Designing a minibinder against an archease domain

The target is an archease domain-containing protein from Neoptera.

Target sequence: MEVEFSKENFLLPETKYEYLDHTADVQLHAWGNSLQEAFEQCGVSMFGYMTELDYVSVEHCYEIEAKGDDLEGLLFHFLDELLFLFSAEPFLVCKKLEITKFDLENFEIVCRCYGEPFELGKHPQGTEVKAITYSAMQIVQNVEASNYEVFVIIDI

Starting binder sequence: VAEEWAEFWRPTPEEMALYREFLAEEGIELDPEDPDFWQLFMEFKYFLRRGERISPEGLAALRARR

Structure prediction before any mutation:
Amino acid sequence: MEVEFSKENFLLPETKYEYLDHTADVQLHAWGNSLQEAFEQCGVSMFGYMTELDYVSVEHCYEIEAKGDDLEGLLFHFLDELLFLFSAEPFLVCKKLEITKFDLENFEIVCRCYGEPFELGKHPQGTEVKAITYSAMQIVQNVEASNYEVFVIIDI
Amino acid sequence: VAEEWAEFWRPTPEEMALYREFLAEEGIELDPEDPDFWQLFMEFKYFLRRGERISPEGLAALRARR
């Protein structure tokens, strides 16, 4: 669902992700000072693999919901909802993700997704992400150091 | 336009055959030069990998735009 936001003084977080080689696929590795931030960074990294985010303008904001049965399931379905946001109307390429509800009791996410529809001729073609996988999925929580990391293999 | 979309999505002949069969079943007539052809293909492929069909809401939205 599209939501209103202010484009004036719109701020982007610093990049906290990388891509690791994993056979014929790629592994997303993202981190943050909170588990919420690590999830946000992981989602953005998925779009950064499909195009160059420097070419993406922040023109629209869409809100999505994701649910899971446990933390890994929540991460999987969160990324899968983002992939669906790209794969169907509005075909959004997300440059920034802002989780507004992060419920670890009921494993539920509400997220604001900022970007614009994918356009041939504007957005450079990277590599298509076909699916999210549970293969080697890892969520590392170092609460004492406030360091949270996620590892997700995506099928390309 | 059609060539650029095909290059990005790289459909297999099997995927395209299933997609064309789906279009026929639903009575949807789309030309590969129509952006809707490839946008619907992206959604079809998303559900195909999950063993599912495009939602009735998705089909209704496409039909409403046309």
């Amino acid at each position: 669902m599209e939501v209103e936001f202010s484009k004036e003084n719109f701020l982007l977080p610093e990049t906290k992700y990388e891509y690791l080689d994993h056979t014929a696929d790629v592994q997303l590795h993202a981190w943050g000072n909170s588990l919420q931030e690590a999830f946000e960074q992981c989602g953005v990294s998925m779009f950064g693999y499909m195009t160059e985010l420097d070419y993406v303008s922040v023109e629209h904001c869409y809100e999505i919901e994701a649910k899971g049965d446990d933390l890994e399931g929540l991460l999987f379905h969160f990324l899968d909802e983002l992939l669906f946001l790209f794969s169907a109307e509005p075909f959004l390429v997300c440059k920034k993700l802002e989780i507004t509800k992060f419920d670890l009791e009921n494993f539920e996410i509400v997220c604001r997704c900022y970007g614009e529809p994918f356009e041939l001729g504007k957005h450079p073609q990277g590599t298509e992400v076909k699916a999210i996988t549970y293969s080697a999925m890892q969520i590392v929580q170092n609460v004492e150091a406030s360091n949270y990391e996620v590892f997700v293999i995506i099928d390309i | 336009v059609a060539e650029e979309w095909a290059e990005f999505w790289r459909p297999t002949p099997e995927e395209m055959a299933l997609y064309r069969e789906f279009l026929a079943e639903e009575g949807i007539e789309l030309d590969p030069e129509d952006p809707d052809f490839w946008q619907l293909f992206m959604e079809f492929k998303y559900f195909l990998r999950r063993g599912e069909r495009i939602s009735p809401e998705g089909l209704a939205a496409l039909r409403a735009r046309r």

Every structure and every verdict here comes from computed predictions, and none from measurement.

1. Does editing the binder with E4->M/E43->F/Y46->I weaken binding? Prediction: yes, it does. In the starting binder, Y46 on helix 3 hydrogen-bonds to target D80 and rests against L83, F84 and S87. Binder E43 makes a backbone hydrogen bond with target S87, while E4 on helix 1 only grazes target L120. The variant cannot be placed reliably. Isoleucine lacks tyrosine's ring and hydroxyl, a plausible cost, but this step cannot separate the three edits.

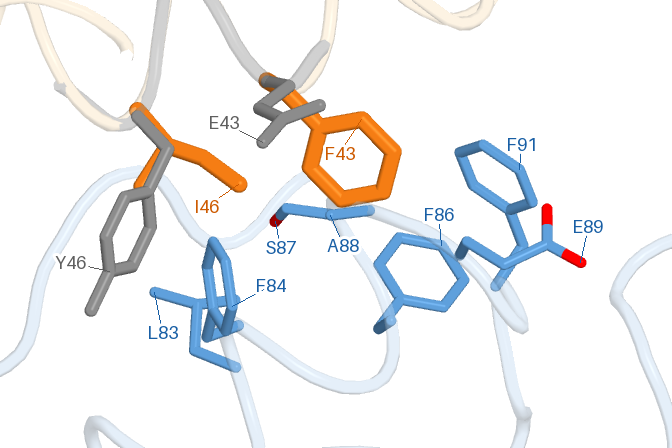
Y46->I/E43->F laid onto the earlier pose near target F84, S87 and A88, with old side chains gray, new ones orange and target residues blue. In every panel, a dashed line is a polar contact in that particular model; only those that persist from model to model count as bonds in the text.

2. Where does W5->E/K45->Y/Y46->A belong: stronger binder, weaker binder, or no change? Prediction: weaker binder. The edits replace the tryptophan lying against target L120, the lysine paired with target E128 and the tyrosine bonded to target D80. No dependable pose emerges, and any of these losses could matter. The starting design remains the running best.

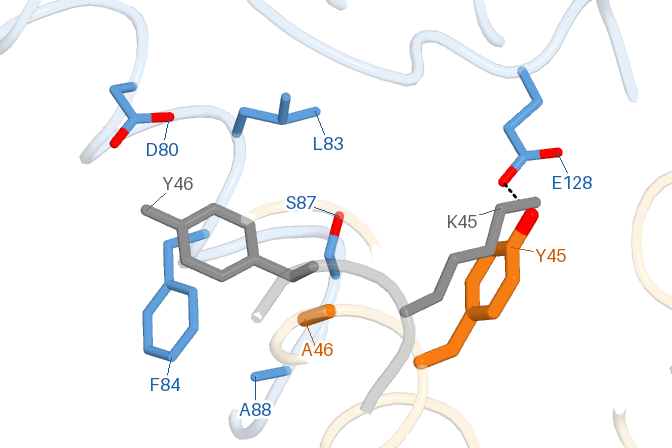
Y46->A/K45->Y near target D80, L83, F84 and E128.

3. Does the W9->L/G58->V/L62->W variant bind more tightly than the running best? Prediction: yes, far more tightly. On binder helix 1, L9 keeps tryptophan's contact with target E128 but gives up F86. On helix 4, V58 reaches target F84 where glycine has no steady contact, while position 62 has no lasting partner before or after. Binder F8 also gains target E128, and binder E43 gains target F91 and the backbone of E89. Covering an aromatic ring with valine is chemically attractive, though no edit can take sole credit. All three are carried forward.

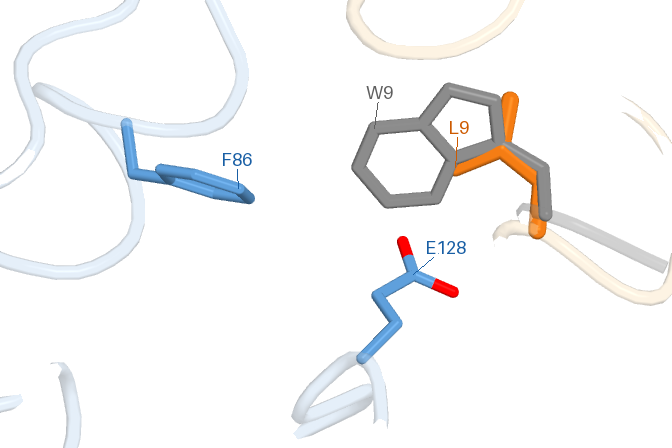
W9->L beside target F86 and E128.

4. How does R49->Y alter the interaction between binder and target? Prediction: it leaves it about the same. R49, on binder helix 3, forms a salt bridge with target E128 and lies along K130. Tyrosine stays against K130 and trades the bridge for a hydrogen bond to that lysine, which binder E15 now pairs with too. Gains and losses may cancel, and the edit is not kept.

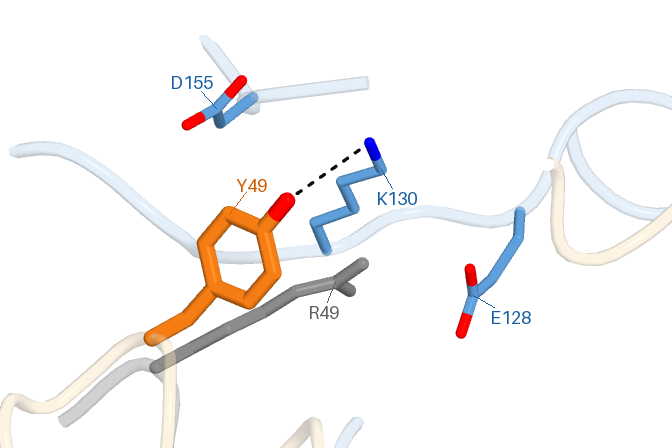
R49->Y among target E128, K130 and D155.

5. Does the E43->K variant hold on to the target more tightly? Prediction: seemingly not; its grip loosens greatly. Binder E43 touches target A88 and F91 and hydrogen-bonds to the backbones of S87 and E89. With lysine there is no trustworthy pose to inspect. Its long, positive side chain cannot accept a hydrogen bond and may fit poorly where the target's helix gives way to a loop.

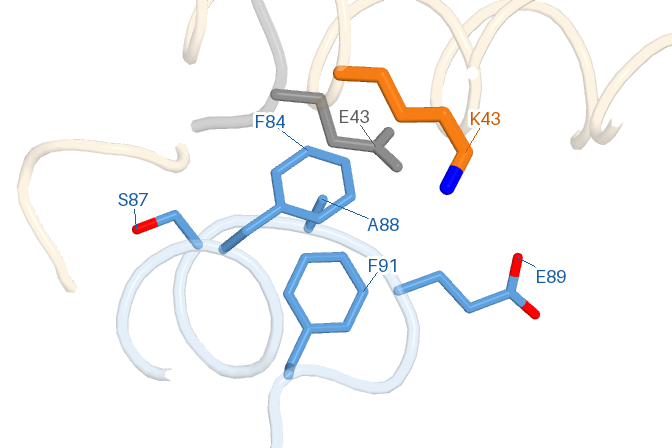
E43->K near target S87, A88, E89 and F91.

6. Does L9->F weaken binding? Prediction: yes, it does. Both side chains touch target E128, so the local contact explains little. Farther away, binder E43 loses its hydrogen bonds to the backbones of target S87 and E89. Perhaps the bulkier ring on helix 1 changes how helix 3 settles.

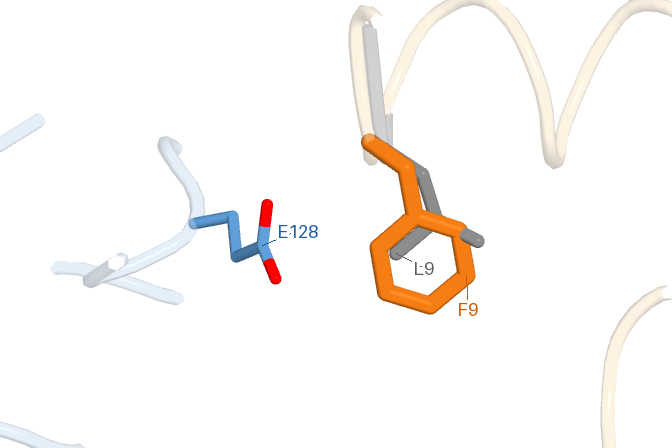
L9->F beside target E128.

7. Is W5->I a stronger binder, a weaker binder, or no change? Prediction: weaker binder. Isoleucine on helix 1 still meets target L120, but binder E43 loses its backbone bond to target S87, and binder R49 its salt bridge to target E128. The broad tryptophan ring may steady the whole arrangement in a way that a small, branched side chain cannot.

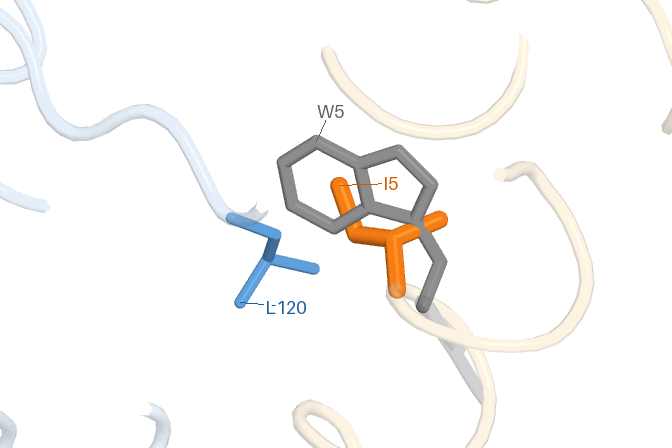
W5->I beside target L120.

8. Does L9->Y/F47->R/R49->Y bind more tightly than the running best? Prediction: no, far less tightly. Binder Y9 only brushes target F118, L120 and E128, and Y49 keeps target K130 without the bridge to E128. F47 on binder helix 3 rests on target F84, which R47 scarcely reaches and binder V58 now leaves. Since R49->Y alone is neutral in step 4, suspicion falls on the other two edits; a charged group would be a poor cover for F84.

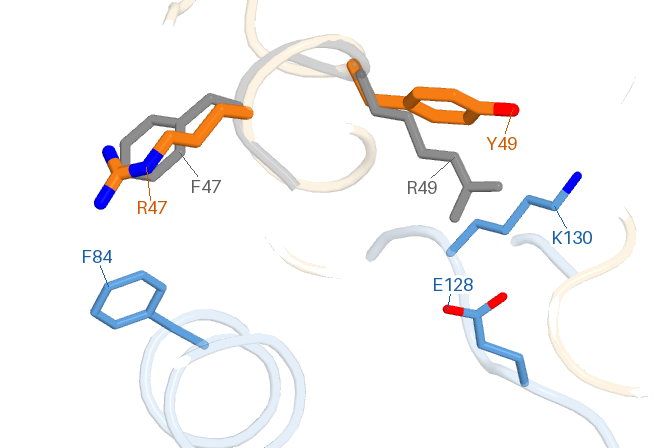
R49->Y/F47->R with target F84, E128 and K130.

9. What does R65->N do to the interaction? Prediction: the interaction is enhanced. On binder helix 4, both arginine and the shorter, neutral asparagine lie against target E89. Elsewhere, binder R49 switches its salt bridge from target E128 to D155, and binder M42 loses target F86 and S87. These contacts do not readily explain the gain. N65 joins the running best.

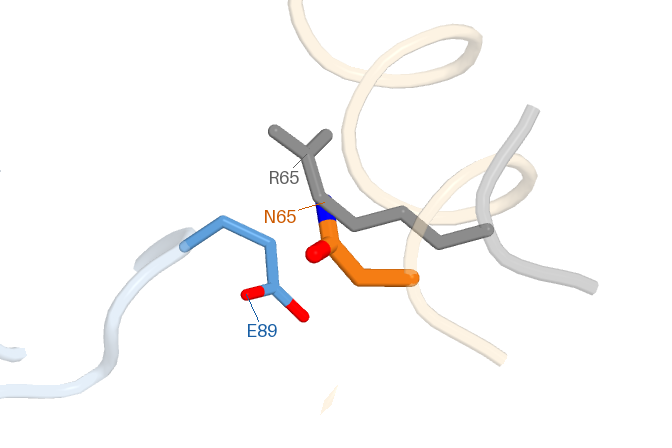
R65->N beside target E89.

10. Does the W62->R variant grip the target more firmly? Prediction: seemingly not; its hold is much looser. In the running best, binder W62 now sits against F91 in a target loop. Arginine hardly touches that ring, binder E43 loses target E89 and F91, and binder V58 loses target F84. A large nonpolar face probably suits this aromatic patch better than a flexible, charged chain.

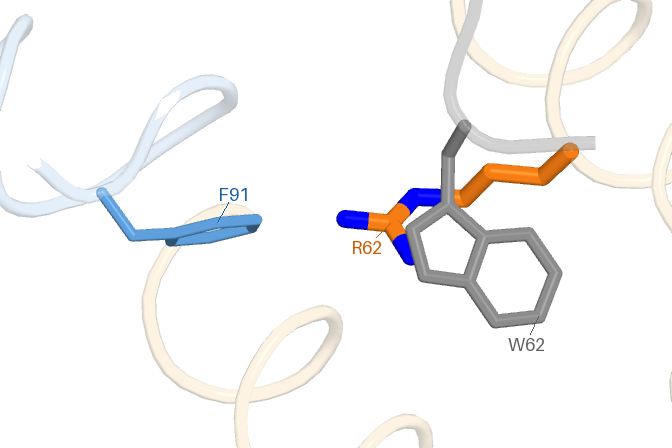
W62->R near target F91, with the old binder laid onto the new pose.

11. Does K45->R weaken binding? Prediction: yes, severely. K45 on binder helix 3 pairs with target E128, close to the like charge of target K130. Arginine preserves the positive charge, yet the variant finds no reliable pose. Its wider head may be harder to accommodate here, a reminder that equal charge does not make residues interchangeable.

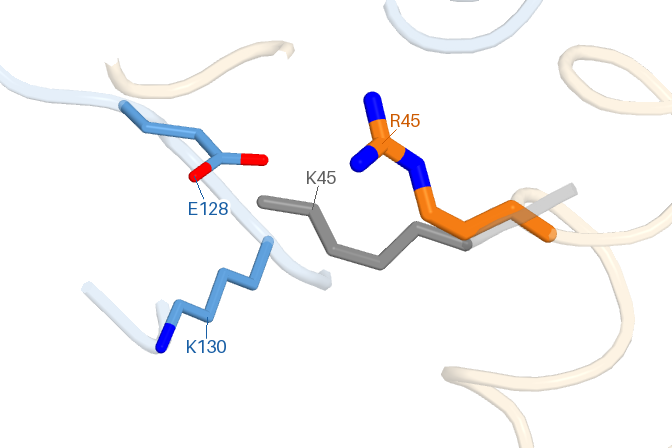
K45->R near target E128 and K130.

12. Which bin takes F8->R/Q39->K/Y46->I: stronger binder, weaker binder, or no change? Prediction: a much weaker binder. F8 on binder helix 1 nestles among target F86, F118 and the loop from Q125 to E128. On helix 3, Q39 touches target F91 and Y46 bonds to target D80. The variant has no convincing placement. Removing two well-seated rings while adding two charges is likely costly, but the blame cannot be divided.

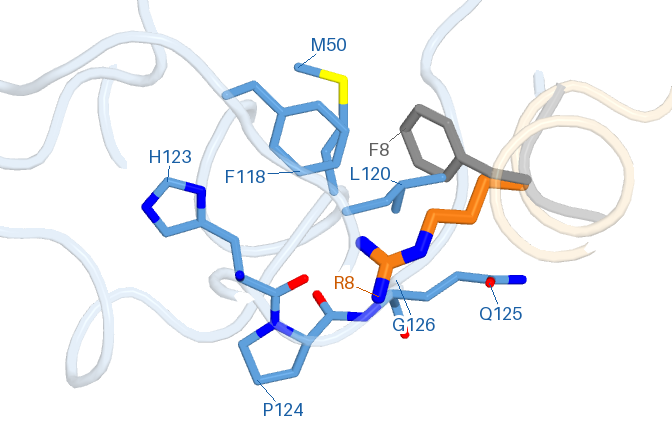
F8->R laid onto the earlier pose, near target M50, F118, L120 and Q125.

13. Does the E43->T variant bind more tightly than the running best? Prediction: yes, more tightly. Threonine keeps the backbone bond to target S87 and the contact with A88, gives up E89 and F91, and adds a hydrogen bond to the S87 backbone. Binder M42 regains target F86 and S87. A short hydroxyl-bearing side chain seems to suit this helix end better than glutamate or lysine. T43 is carried forward.

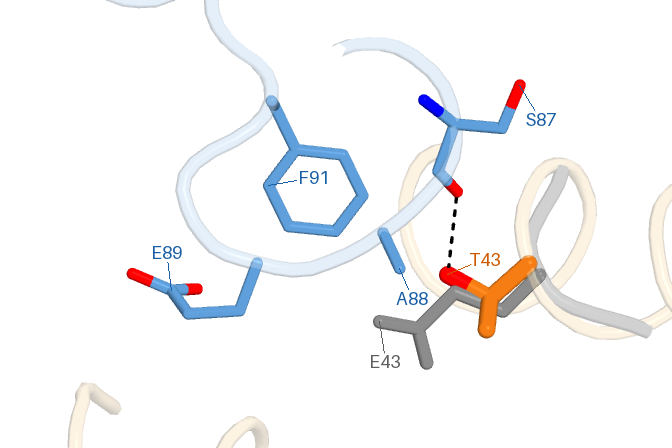
E43->T with target S87, A88, E89 and F91.

14. How does R49->N change the interaction? Prediction: it leaves it essentially unaltered. Binder R49 now lies against target K130, bringing two positive charges together, whereas asparagine only skims that lysine. Relief from repulsion may offset the lost contact, or, as step 4 also suggests, this position may simply contribute little. R49 stays.

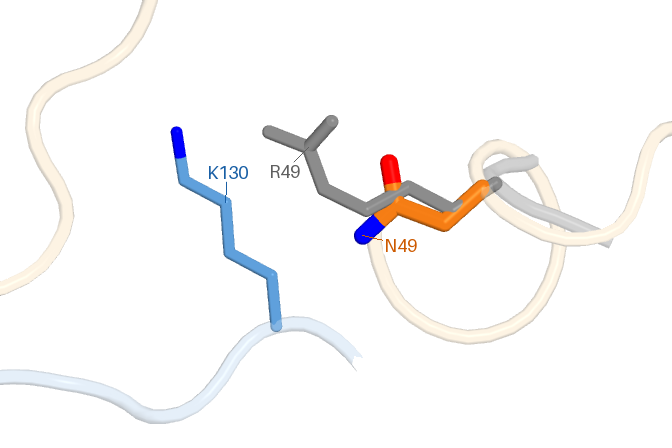
R49->N beside target K130.

15. Does W5->I/L9->Y/Y46->K hold on more tightly? Prediction: seemingly not; its grip loosens sharply. Before the edits, binder W5 covers target F118 and L120, binder L9 meets target E128, and binder Y46 spans target D80, L83, F84 and S87. Afterwards the pose is too uncertain to read. Lysine could in principle pair with D80, but offers no ring to its neighbours. W5->I is already unfavorable in step 7, so position 46 need not be the only cause.

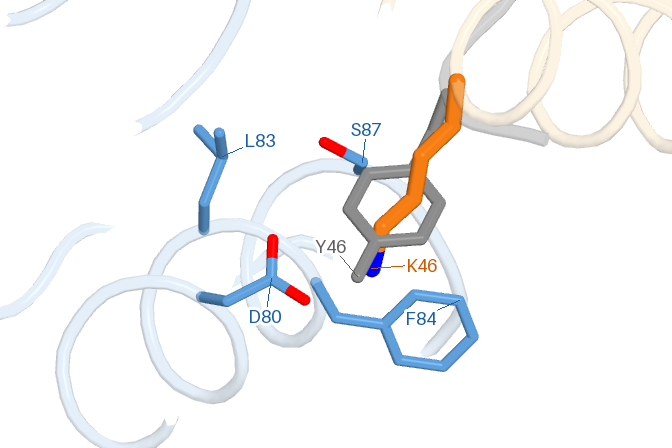
Y46->K with target D80, L83, F84 and S87.

16. Does W62->I weaken binding? Prediction: yes, it does. Isoleucine loses tryptophan's steady contact with target F91, although binder Y46 gains packing against target D80. Taken with step 10, this suggests that position 62 needs reach as well as nonpolar character.

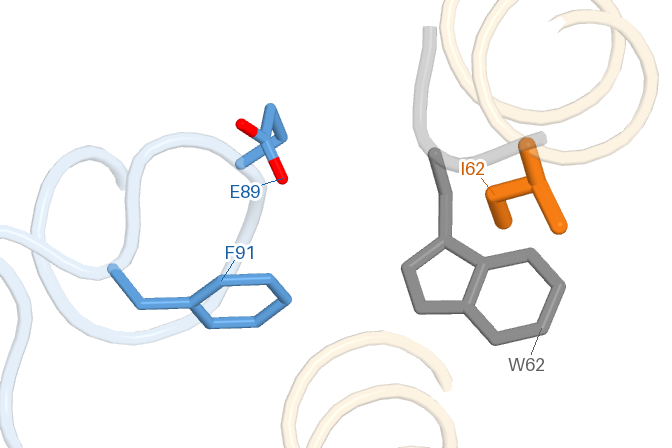
W62->I near target E89 and F91.

17. How should K45->R/R49->D/R50->N be sorted: stronger binder, weaker binder, or no change? Prediction: a far weaker binder. The pose shifts, and although binder R45 pairs with target E128 here, D49 loses touch with target K130. N50, also on binder helix 3, lacks arginine's salt bridge to target D80. That loss may contribute, but K45->R is damaging by itself in step 11.

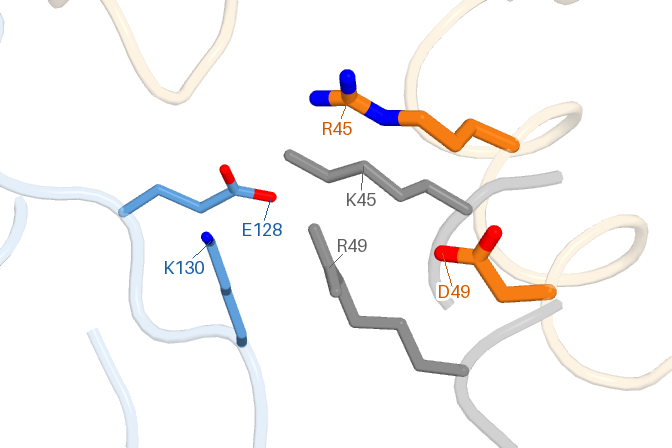
R49->D/K45->R near target E128 and K130.

18. Does R50->D bind more tightly than the running best? Prediction: no, far less tightly. The salt bridge to target D80 disappears, and aspartate finds no steady partner. The binder shifts, with its F8, L9 and R49 losing target T127, E128 and K130 respectively. The charge pair probably helps fix the pose, and an acid facing D80 may add repulsion.

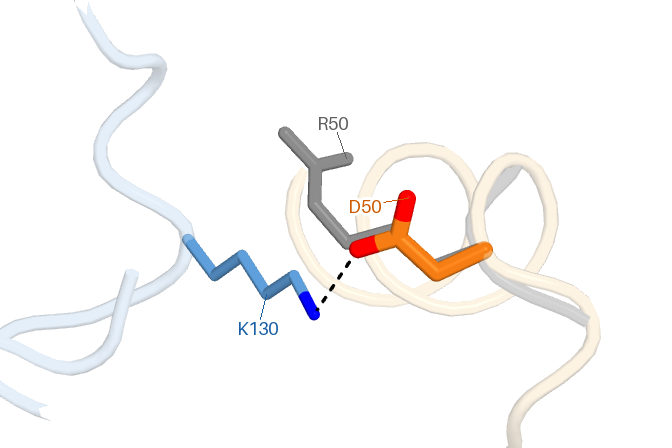
R50->D with target K130, the old binder laid onto the new pose.

19. How does Q39->R alter the interaction? Prediction: it leaves it much as it is. Glutamine and arginine both rest on target F91, presumably through their hydrocarbon stems. Binder M42 loses target S87 at no evident cost. The running best keeps Q39.

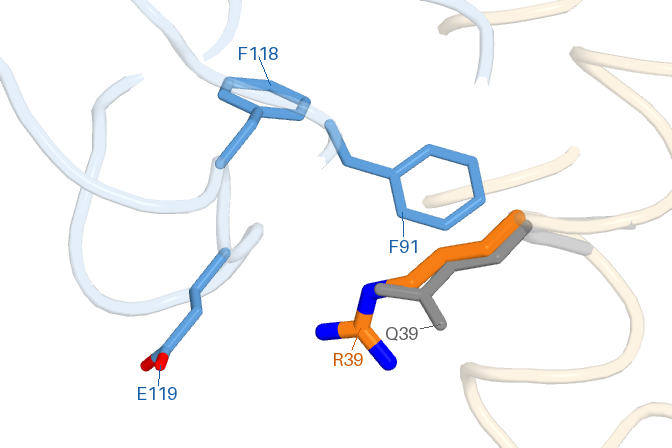
Q39->R near target F91, F118 and E119.

The best design overall comes from step 13 and carries W9->L/E43->T/G58->V/L62->W/R65->N. It is predicted to bind far better than the start, with a confidently modelled interface.

Final binder sequence: VAEEWAEFLRPTPEEMALYREFLAEEGIELDPEDPDFWQLFMTFKYFLRRGERISPEVLAAWRANR

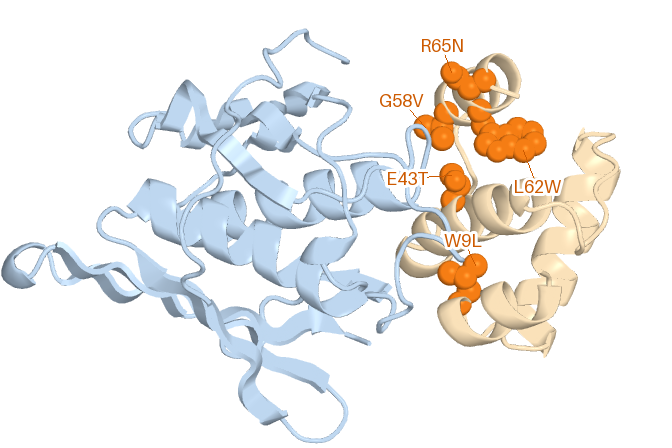
The whole final complex, with the target pale blue, the binder pale orange and side chains that differ from the start as orange spheres.

What, then, does this target want? The predictions favor nonpolar cover for its phenylalanines. On binder helix 1, that means aromatic F8 against target F86, F118 and the Q125 to E128 loop, a broad W5 over target F118 and L120, and leucine rather than phenylalanine at position 9. Binder F47 and V58 share target F84, while binder M42 and the large W62 meet target F91. The case for F8, M42, F47 and V58 rests on contacts or combined edits, since none is changed alone.

Along binder helix 3, the predictions favor well-matched polar partners: threonine at 43 for the backbone of target S87, lysine at 45 for target E128, and arginine at 50 for target D80. Tyrosine at 46 also bonds to D80, and every variant lacking it fares worse, though always alongside other edits. Binder positions 39 and 49 tolerate the single edits tried, and asparagine is preferred to arginine at 65 for unclear reasons. The predictions argue against shrinking the binder's W5 or W62, placing arginine at 45 or 62, lysine at 43, or an acid at 50.